The target is a recombinase family protein from Eubacteriales, and the sequence shown may be one domain of it.

Target sequence: MKTKAYAYIGIKNGSSDSIEHQKKAIKEYCDKRQITDIEYFNVTRNKSVRDSDAYKIMLEKMSEDKGSERIFVALDLSNVTRNLEEWIKIEEDLKRLGVKCHMTANGPIALSPEGFHMLQCNS

The binder is a nanobody, numbered, like the target, sequentially along the chain shown.

Starting binder sequence: QVQLVESGGGLVQAGGTLKLSCAASGSIRNIPFLAWYRQAPGKQRELVASIASDGITNYADSVKGRFTISKDNAENTLYLRMNSLKPEDTAVYYCKALQVRRNPLVYYWGQGTQVTVSS

This is the structural model for those sequences.
């Protein structure tokens, strides 16, 4: 079984000094899971993430690669977006494509429909 | 494992002000997202406002300029101040936390507080 990692590298204007640190953390994370097929996407956060060319290209490649297990990998949620509404839409994109979500700080992330959580709140 | 309890709902006249509170059972300082949602009868639950751990806020268009989300990390409480209330704001209001734990991320919801705006 082959897994391909689609690595999200968050870039913010004027303070993008963490690119190599993000790549290193993602590489180490994937190596521990024996995932060697990694493609990195540098997504600029100065505008809507979902309007970023890099993000759109990443989704396009995920959709073309349906024959393999695919994961979306980022450092953490704050590296993806500071906008909850954007995160929810990104989550929906990943669920629609059947792509698993991983954060190097946390490991695998369970994605779920917004309405589903209403019935199971307050664990 | 985080418990969220909403309070501050009630009946208010149109044009009025109300402040909702959401008390958390644990620290909210590093929770990536805290949010208020609302659900009117017969409608889907909708995002009203959110606040990220670093204080960046976002609002639904229907409430911009009228509602203010804030948090108090020392008191572990999320707030929603609602000004210029309209009958259309009538709903059950819920707070939500997207908390990061060791594998996996966990979503928490409160039980809700009713807000009714009379014309």
């Amino acid at each position: 079984m082959k897994t391909k990692a689609y690595a999200y590298i968050g870039i913010k204007n004027g303070s993008s000094d963490s690119i190599e640190h993000q790549k290193k953390a993602i590489k180490e994370y994937c190596d521990k899971r024996q995932i060697t097929d990694i493609e990195y996407f540098n997504v600029t956060r100065n505008k809507s993430v979902r309007d970023s060319d890099a993000y759109k290209i990443m989704l396009e490649k995920m959709s073309e690669d349906k024959g393999s297990e695919r994961i979306f990998v980022a450092l953490d949620l704050s590296n993806v977006t500071r906008n909850l509404e954007e995160w929810i839409k990104i989550e929906e994109d990943l669920k629609r494509l059947g792509v698993k979500c991983h954060m190097t700080a946390n490991g695998p992330i369970a994605l779920s429909p917004e309405g589903f959580h209403m019935l199971q709140c307050n664990s | 494992q985080v418990q969220l309890v909403e309070s501050g709902g009630g009946l208010v006249q149109a044009g009025g002000t109300l402040k909702l509170s959401c008390a958390a059972s644990g620290s909210i300082r590093n929770i990536p997202f805290l949010a208020w949602y609302r659900q009117a009868p017969g409608k889907q639950r909708e995002l009203v406002a959110s606040i990220a751990s670093d204080g960046i806020t976002n609002y639904a268009d229907s409430v911009k300029g009228r509602f203010t989300i804030s948090k108090d990390n020392a008191e572990n409480t999320l707030y929603l101040r609602m000004n210029s209330l309209k009958p259309e704001d009538t709903a059950v209001y819920y707070c939500k936390a997207l908390q990061v734990r060791r594998n996996p991320l966990v979503y928490y919801w409160g039980q809700g507080t009713q807000v009714t705006v009379s014309s």

The structures and outcomes below are all computed, not measured: they are what a structure prediction model leads us to expect, and real binding may differ.

The first variant carried the mutation leucine 98 to glycine, in CDR3 of the nanobody. In the starting design, which served as the first reference, Leu98 made only light contact with the target's Leu77 and Trp87. The predicted effect was negative, and the starting design remained the reference. No trustworthy pose emerged for the variant, so its new contacts cannot be described. Glycine has no side chain, and the likely cost was the loss of a greasy group facing two hydrophobic target residues.

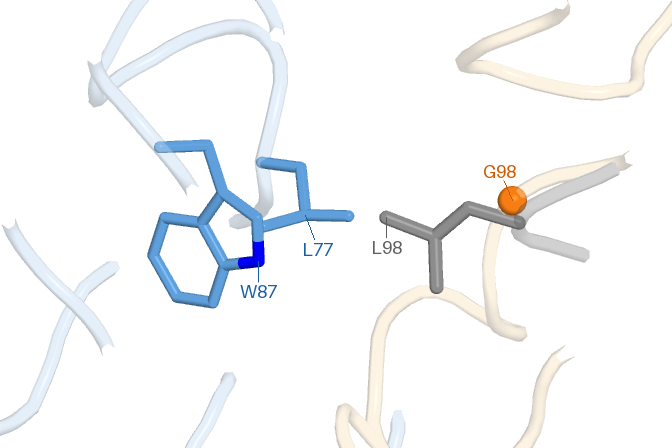
Leucine 98 to glycine, with the old side chain in gray, the new residue in orange and the target's Leu77 and Trp87 in blue, the variant laid onto the reference's pose. Here and below, any dashes link polar atoms that lie close in one sampled model; a bond that most other predictions lack is treated as absent in the text.

The next mutation was alanine 35 to methionine, in CDR1. Ala35 lay lightly against the target's Leu84. This variant, too, was a poorer predicted binder than the reference, which was kept. The model could not place it with confidence. Methionine is hydrophobic, as Leu84 is, so polarity was probably not the problem; its greater length may have been too much for the space.

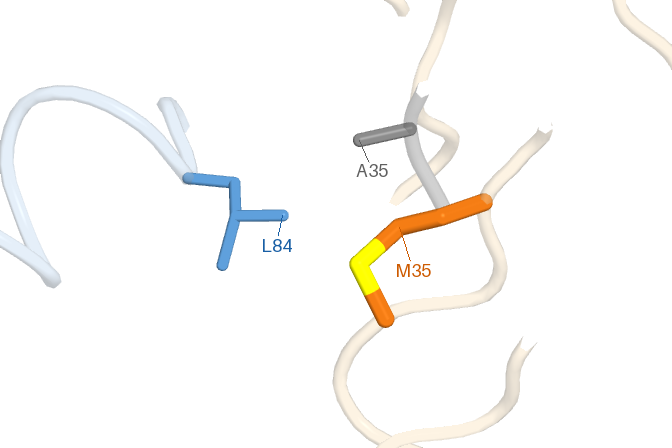
Alanine 35 to methionine, beside the target's Leu84.

Attention moved to CDR3 with proline 104 to glutamate. Pro104 packed against the target's Ala110. The predicted effect was positive and large, and the variant became the new reference. Glu104 itself made only slight contact with the target's Ile109 and Ala110, with no charged partner. The gains appeared elsewhere: the binder's Phe33 reached Thr81, and its Tyr37 packed against Glu85 and hydrogen-bonded to it. The contacts at position 104 therefore do not explain the improvement, though replacing a rigid proline may have let the loop settle differently.

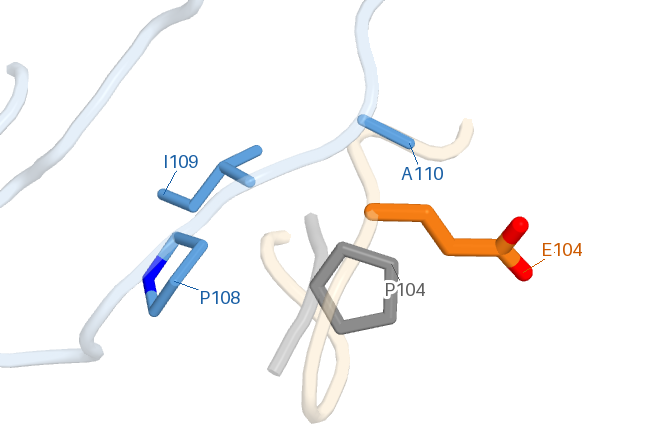
Proline 104 to glutamate, near the target's Pro108, Ile109 and Ala110.

Two CDR2 mutations were then made together: isoleucine 56 to aspartate and asparagine 58 to aspartate. Ile56 packed on the target's Arg82. Asn58 packed on Asn83, and its side chain hydrogen-bonded to the backbone of Arg82. The pair was a better predicted binder than the reference and replaced it. Asp56 now formed salt bridges with the target's Arg45 and Arg82, while Asp58 formed one with Arg82 and a hydrogen bond to Asn83. The binder's Asp54 lost its own salt bridge to Arg82, but Phe33 gained contact with Leu77 and Trp87. Negative charge facing two arginines is a plausible reason for the gain, though this variant alone could not divide the credit.

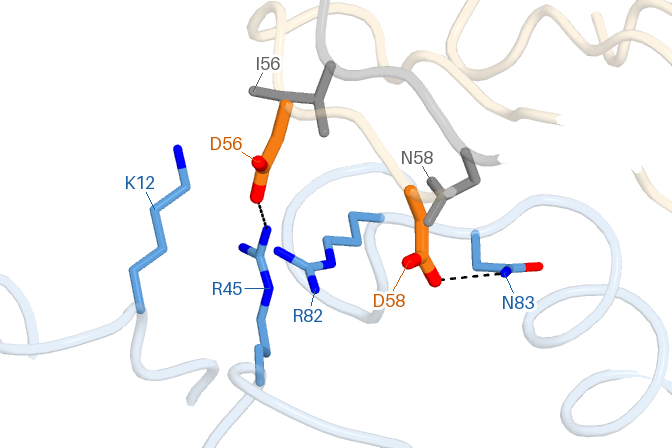
Isoleucine 56 to aspartate and asparagine 58 to aspartate, near the target's Lys12, Arg45, Arg82 and Asn83.

The following variant separated the two by returning aspartate 58 to asparagine while leaving Asp56 in place. Asp58 held the salt bridge to the target's Arg82 and the hydrogen bond to Asn83 just described. The variant was a far poorer predicted binder, and the reference kept both aspartates. Asn58 still packed on Asn83 but had lost its contacts with Arg82. Asparagine is close to aspartate in size but carries no charge, so the missing charge is the likeliest cause. Asp56 without Asp58 was evidently not enough.

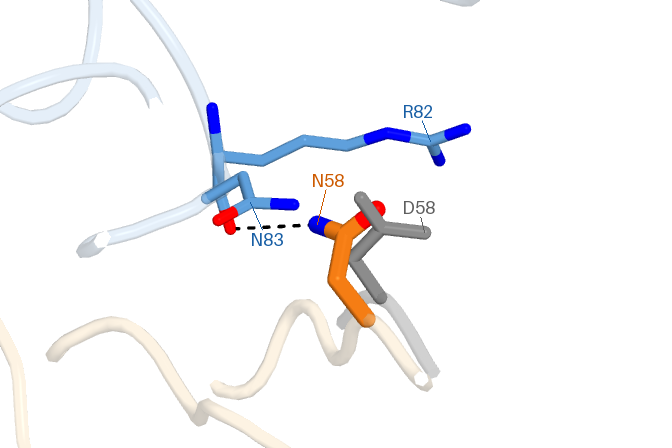
Aspartate 58 to asparagine, beside the target's Arg82 and Asn83.

In CDR3, leucine 105 was changed to glycine. Leu105 packed on the target's Trp87, Glu91, Ile109 and Leu111, and its backbone hydrogen-bonded with that of Ala110. The predicted effect was strongly negative, and the reference stood. The model gave no reliable pose. Removing the whole side chain would strip away a hydrophobic anchor, which is probably why the variant fared so badly.

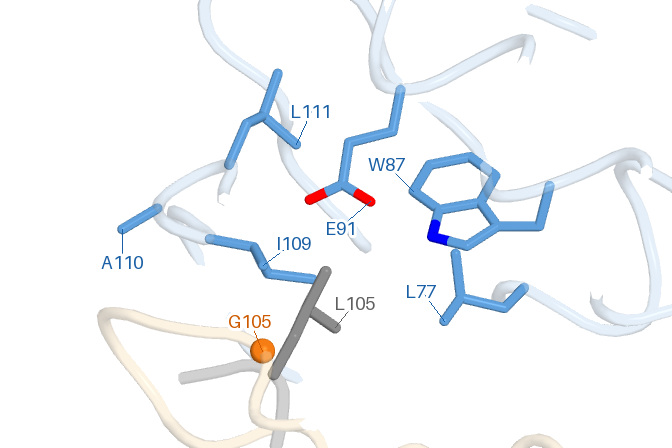
Leucine 105 to glycine, near the target's Leu77, Trp87, Glu91, Ile109, Ala110 and Leu111.

Another double variant combined aspartate 54 to tyrosine, in CDR2, with tyrosine 107 to phenylalanine, in CDR3. Asp54 formed a salt bridge with the target's Lys12. Tyr107 hydrogen-bonded to Trp87 and Glu91 and packed on Ile88, Phe116 and His117. Together the mutations gave a much poorer predicted binder, so neither was carried forward. Again the pose was too uncertain to read. One mutation removed a negative charge and the other a hydroxyl group, and either loss could have hurt; the variant does not show which mattered.

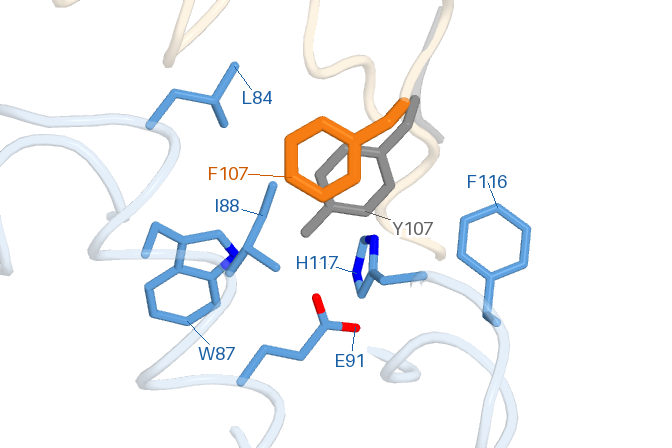
Tyrosine 107 to phenylalanine, near the target's Leu84, Trp87, Ile88, Glu91, Phe116 and His117, the variant laid onto the reference's pose.

Position 35 was revisited with alanine 35 to phenylalanine. In the current reference, Ala35 packed more fully on the target's Leu84. The variant was a far poorer predicted binder and was set aside, without a dependable pose. Like methionine before it, phenylalanine is hydrophobic but much larger than alanine, which again suggests a shortage of room.

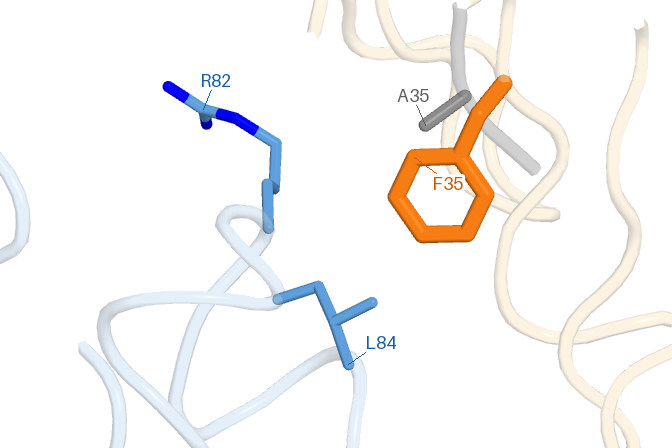
Alanine 35 to phenylalanine, near the target's Arg82 and Leu84.

The same mutation was next paired with proline 32 to glutamate, also in CDR1. Pro32 packed on the target's Leu77, and Ala35 on Leu84. The predicted effect was again strongly negative, and the reference did not change. No confident placement was obtained. Because alanine 35 to phenylalanine had done as badly alone, the result says little about glutamate at position 32.

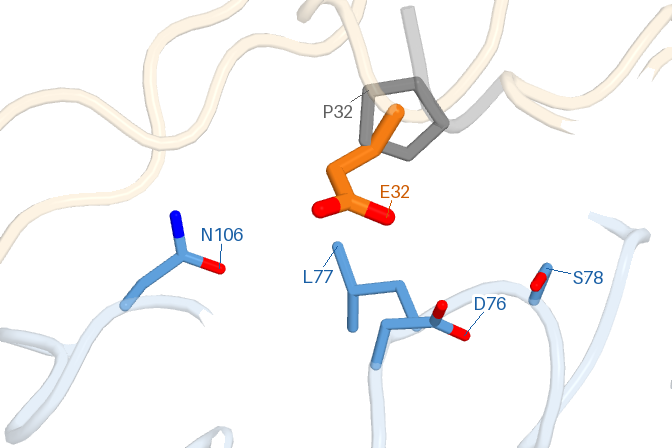
Proline 32 to glutamate, near the target's Asp76, Leu77, Ser78 and Asn106.

Proline 32 was then changed to alanine by itself. Its contact, as before, was with the target's Leu77. This variant was a better predicted binder and became the reference. Ala32 still packed on Leu77, yet other interactions disappeared: the hydrogen bond from the binder's Ser53 to Ser78, and Leu105's packing on Glu91 and backbone hydrogen bond with Ala110. The contacts listed do not account for the improvement.

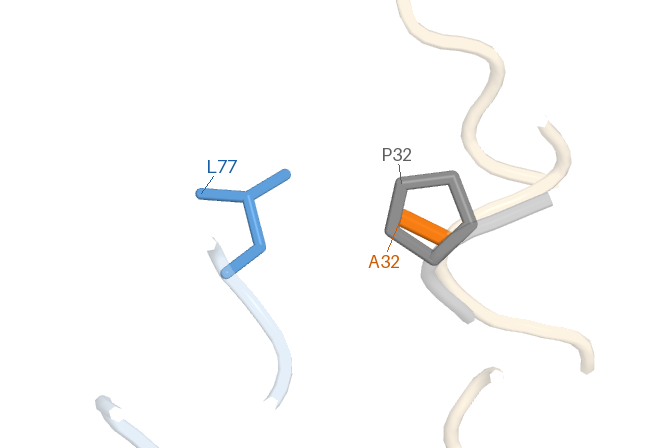
Proline 32 to alanine, beside the target's Leu77.

In the same loop, phenylalanine 33 was changed to leucine. Phe33 touched six target residues: Leu77, Thr81, Arg82, Asn83, Leu84 and Trp87. The variant was a far poorer predicted binder, and Phe33 was retained. Leu33 kept only Arg82 and Leu84, and the nanobody shifted on the target. New polar contacts formed, including a salt bridge between the binder's Arg45 and the target's Glu85, but they did not compensate. Leucine is smaller and not aromatic, so it probably could not cover the same surface.

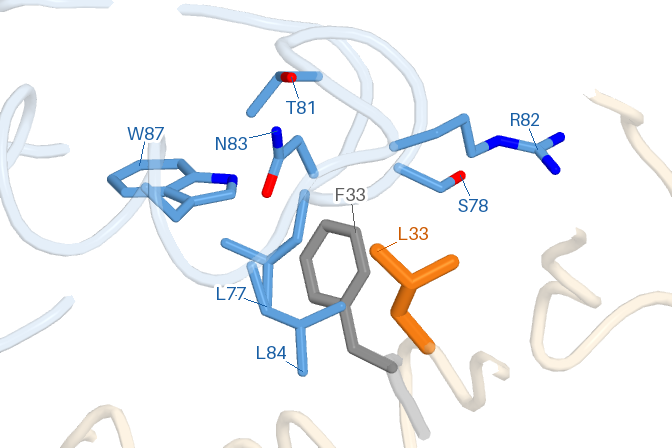
Phenylalanine 33 to leucine, near the target's Leu77, Ser78, Thr81, Arg82, Asn83, Leu84 and Trp87.

Next came alanine 52 to valine, in CDR2, together with lysine 96 to serine, in CDR3. Ala52 lightly touched the target's Ser78, Thr81 and Arg82; Lys96 packed on Leu84. The pair had a strongly negative predicted effect, leaving the reference as it was. Val52 packed on Ser78 and Arg82, while Ser96 scarcely reached Leu84. The pose moved, and Phe33 lost Trp87. Serine's shorter side chain may explain the weakened contact at Leu84, but the overall loss cannot be assigned to either mutation.

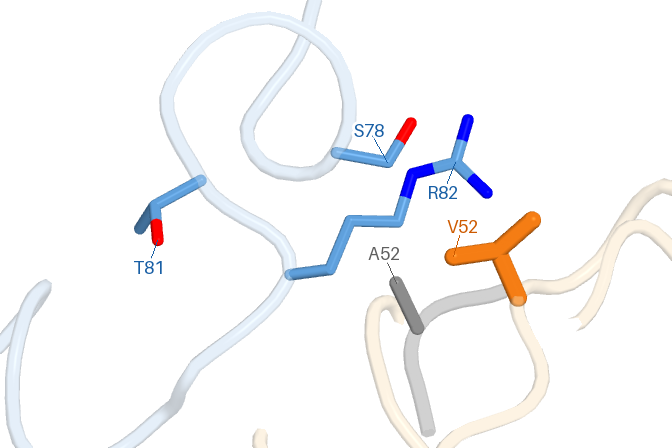
Alanine 52 to valine, near the target's Ser78, Thr81 and Arg82.

Lysine 96 was tested alone as phenylalanine. The lysine packed on the target's Leu84. This too was a far poorer predicted binder, and Lys96 stayed. Phe96 still packed on Leu84, but the pose shifted, costing Ala32 its contact with Leu77 and Phe33 its contacts with Thr81 and Asn83. Since the local contact survived, the trouble may lie in fitting a bulky aromatic ring where a flexible chain had been.

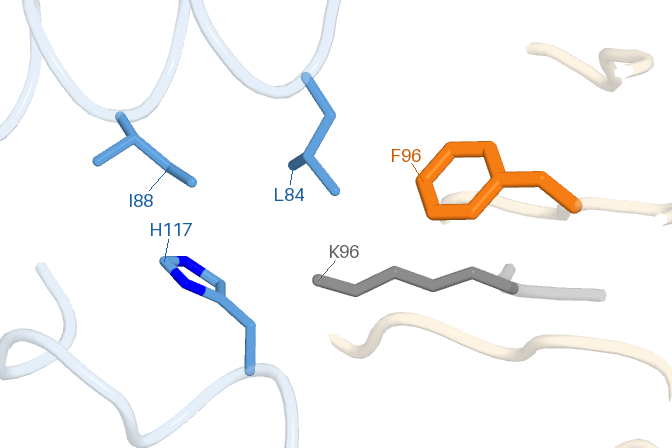
Lysine 96 to phenylalanine, near the target's Leu84, Ile88 and His117.

A further pair joined serine 50 to isoleucine, in CDR2, with lysine 96 to isoleucine. Ser50 packed on the target's Asn83, and its side chain hydrogen-bonded to the backbone of Arg82 and Leu84; Lys96 again packed on Leu84. The predicted effect was strongly negative, and both mutations were dropped. The pose could not be trusted. Isoleucine cannot make serine's side-chain hydrogen bonds, a likely contributor, although the change at Lys96 may have mattered as much.

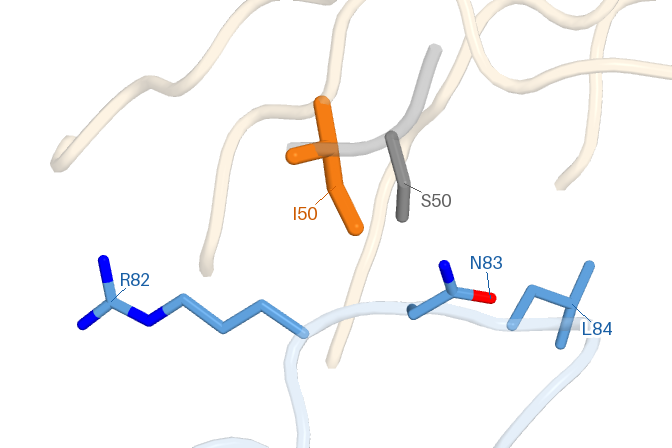
Serine 50 to isoleucine, near the target's Arg82, Asn83 and Leu84.

Finally, alanine 32 was changed to lysine. Ala32 packed on the target's Leu77. The predicted effect was essentially neutral, so the reference was left unchanged. Lys32 kept Leu77 and added a salt bridge with Asp76, while Leu105 regained contacts with Glu91 and Ala110; Leu98, however, lost Leu77. The new charge pair may simply have been offset by such losses or by the cost of holding a flexible lysine in place.

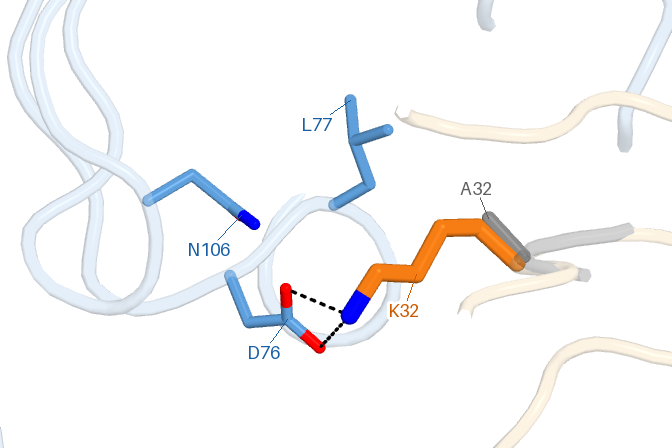
Alanine 32 to lysine, near the target's Asp76, Leu77 and Asn106.

The best design overall was therefore the variant with Ala32, Asp56, Asp58 and Glu104, a far better predicted binder than the starting nanobody.

Final binder sequence: QVQLVESGGGLVQAGGTLKLSCAASGSIRNIAFLAWYRQAPGKQRELVASIASDGDTDYADSVKGRFTISKDNAENTLYLRMNSLKPEDTAVYYCKALQVRRNELVYYWGQGTQVTVSS

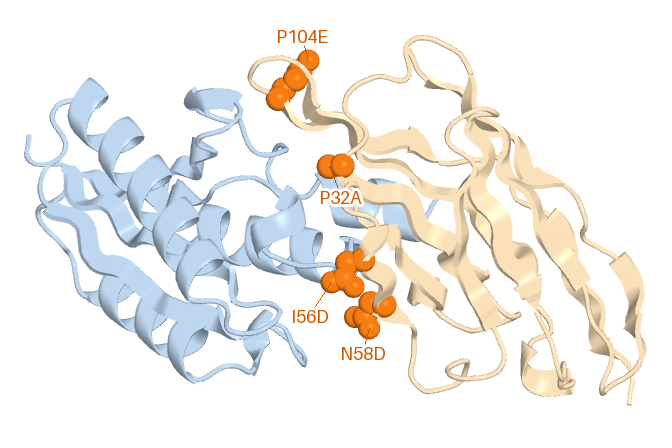
The whole complex, with the target in pale blue, the binder in pale orange and the side chains that differ from the starting design as orange spheres.

What the predictions favor for this target is a hydrophobic centre with a charged edge. At the centre, the target's Leu77, Leu84 and Trp87 call for a large aromatic residue at position 33, where leucine fell short, and for leucine at 98 and 105, where glycine failed. Position 35 should stay small, since methionine and phenylalanine both did poorly. At the edge, the target's Arg45 and Arg82 favor acidic side chains. Aspartate at 58 is clearly supported over asparagine; aspartate at 56 was favored only as part of the pair. Glutamate suits position 104 better than proline, for reasons the contacts leave open. At 32, alanine improved on proline, and lysine did equally well.

Lysine 96 is best kept: phenylalanine failed alone, and serine and isoleucine failed in pairs. Ser50, Ala52, Asp54 and Tyr107 are also prudent to keep, but more tentatively, because each was changed only alongside another residue. Above all, the predictions advise against hollowing out the hydrophobic centre, crowding position 35 or removing the negative charge that faces Arg82.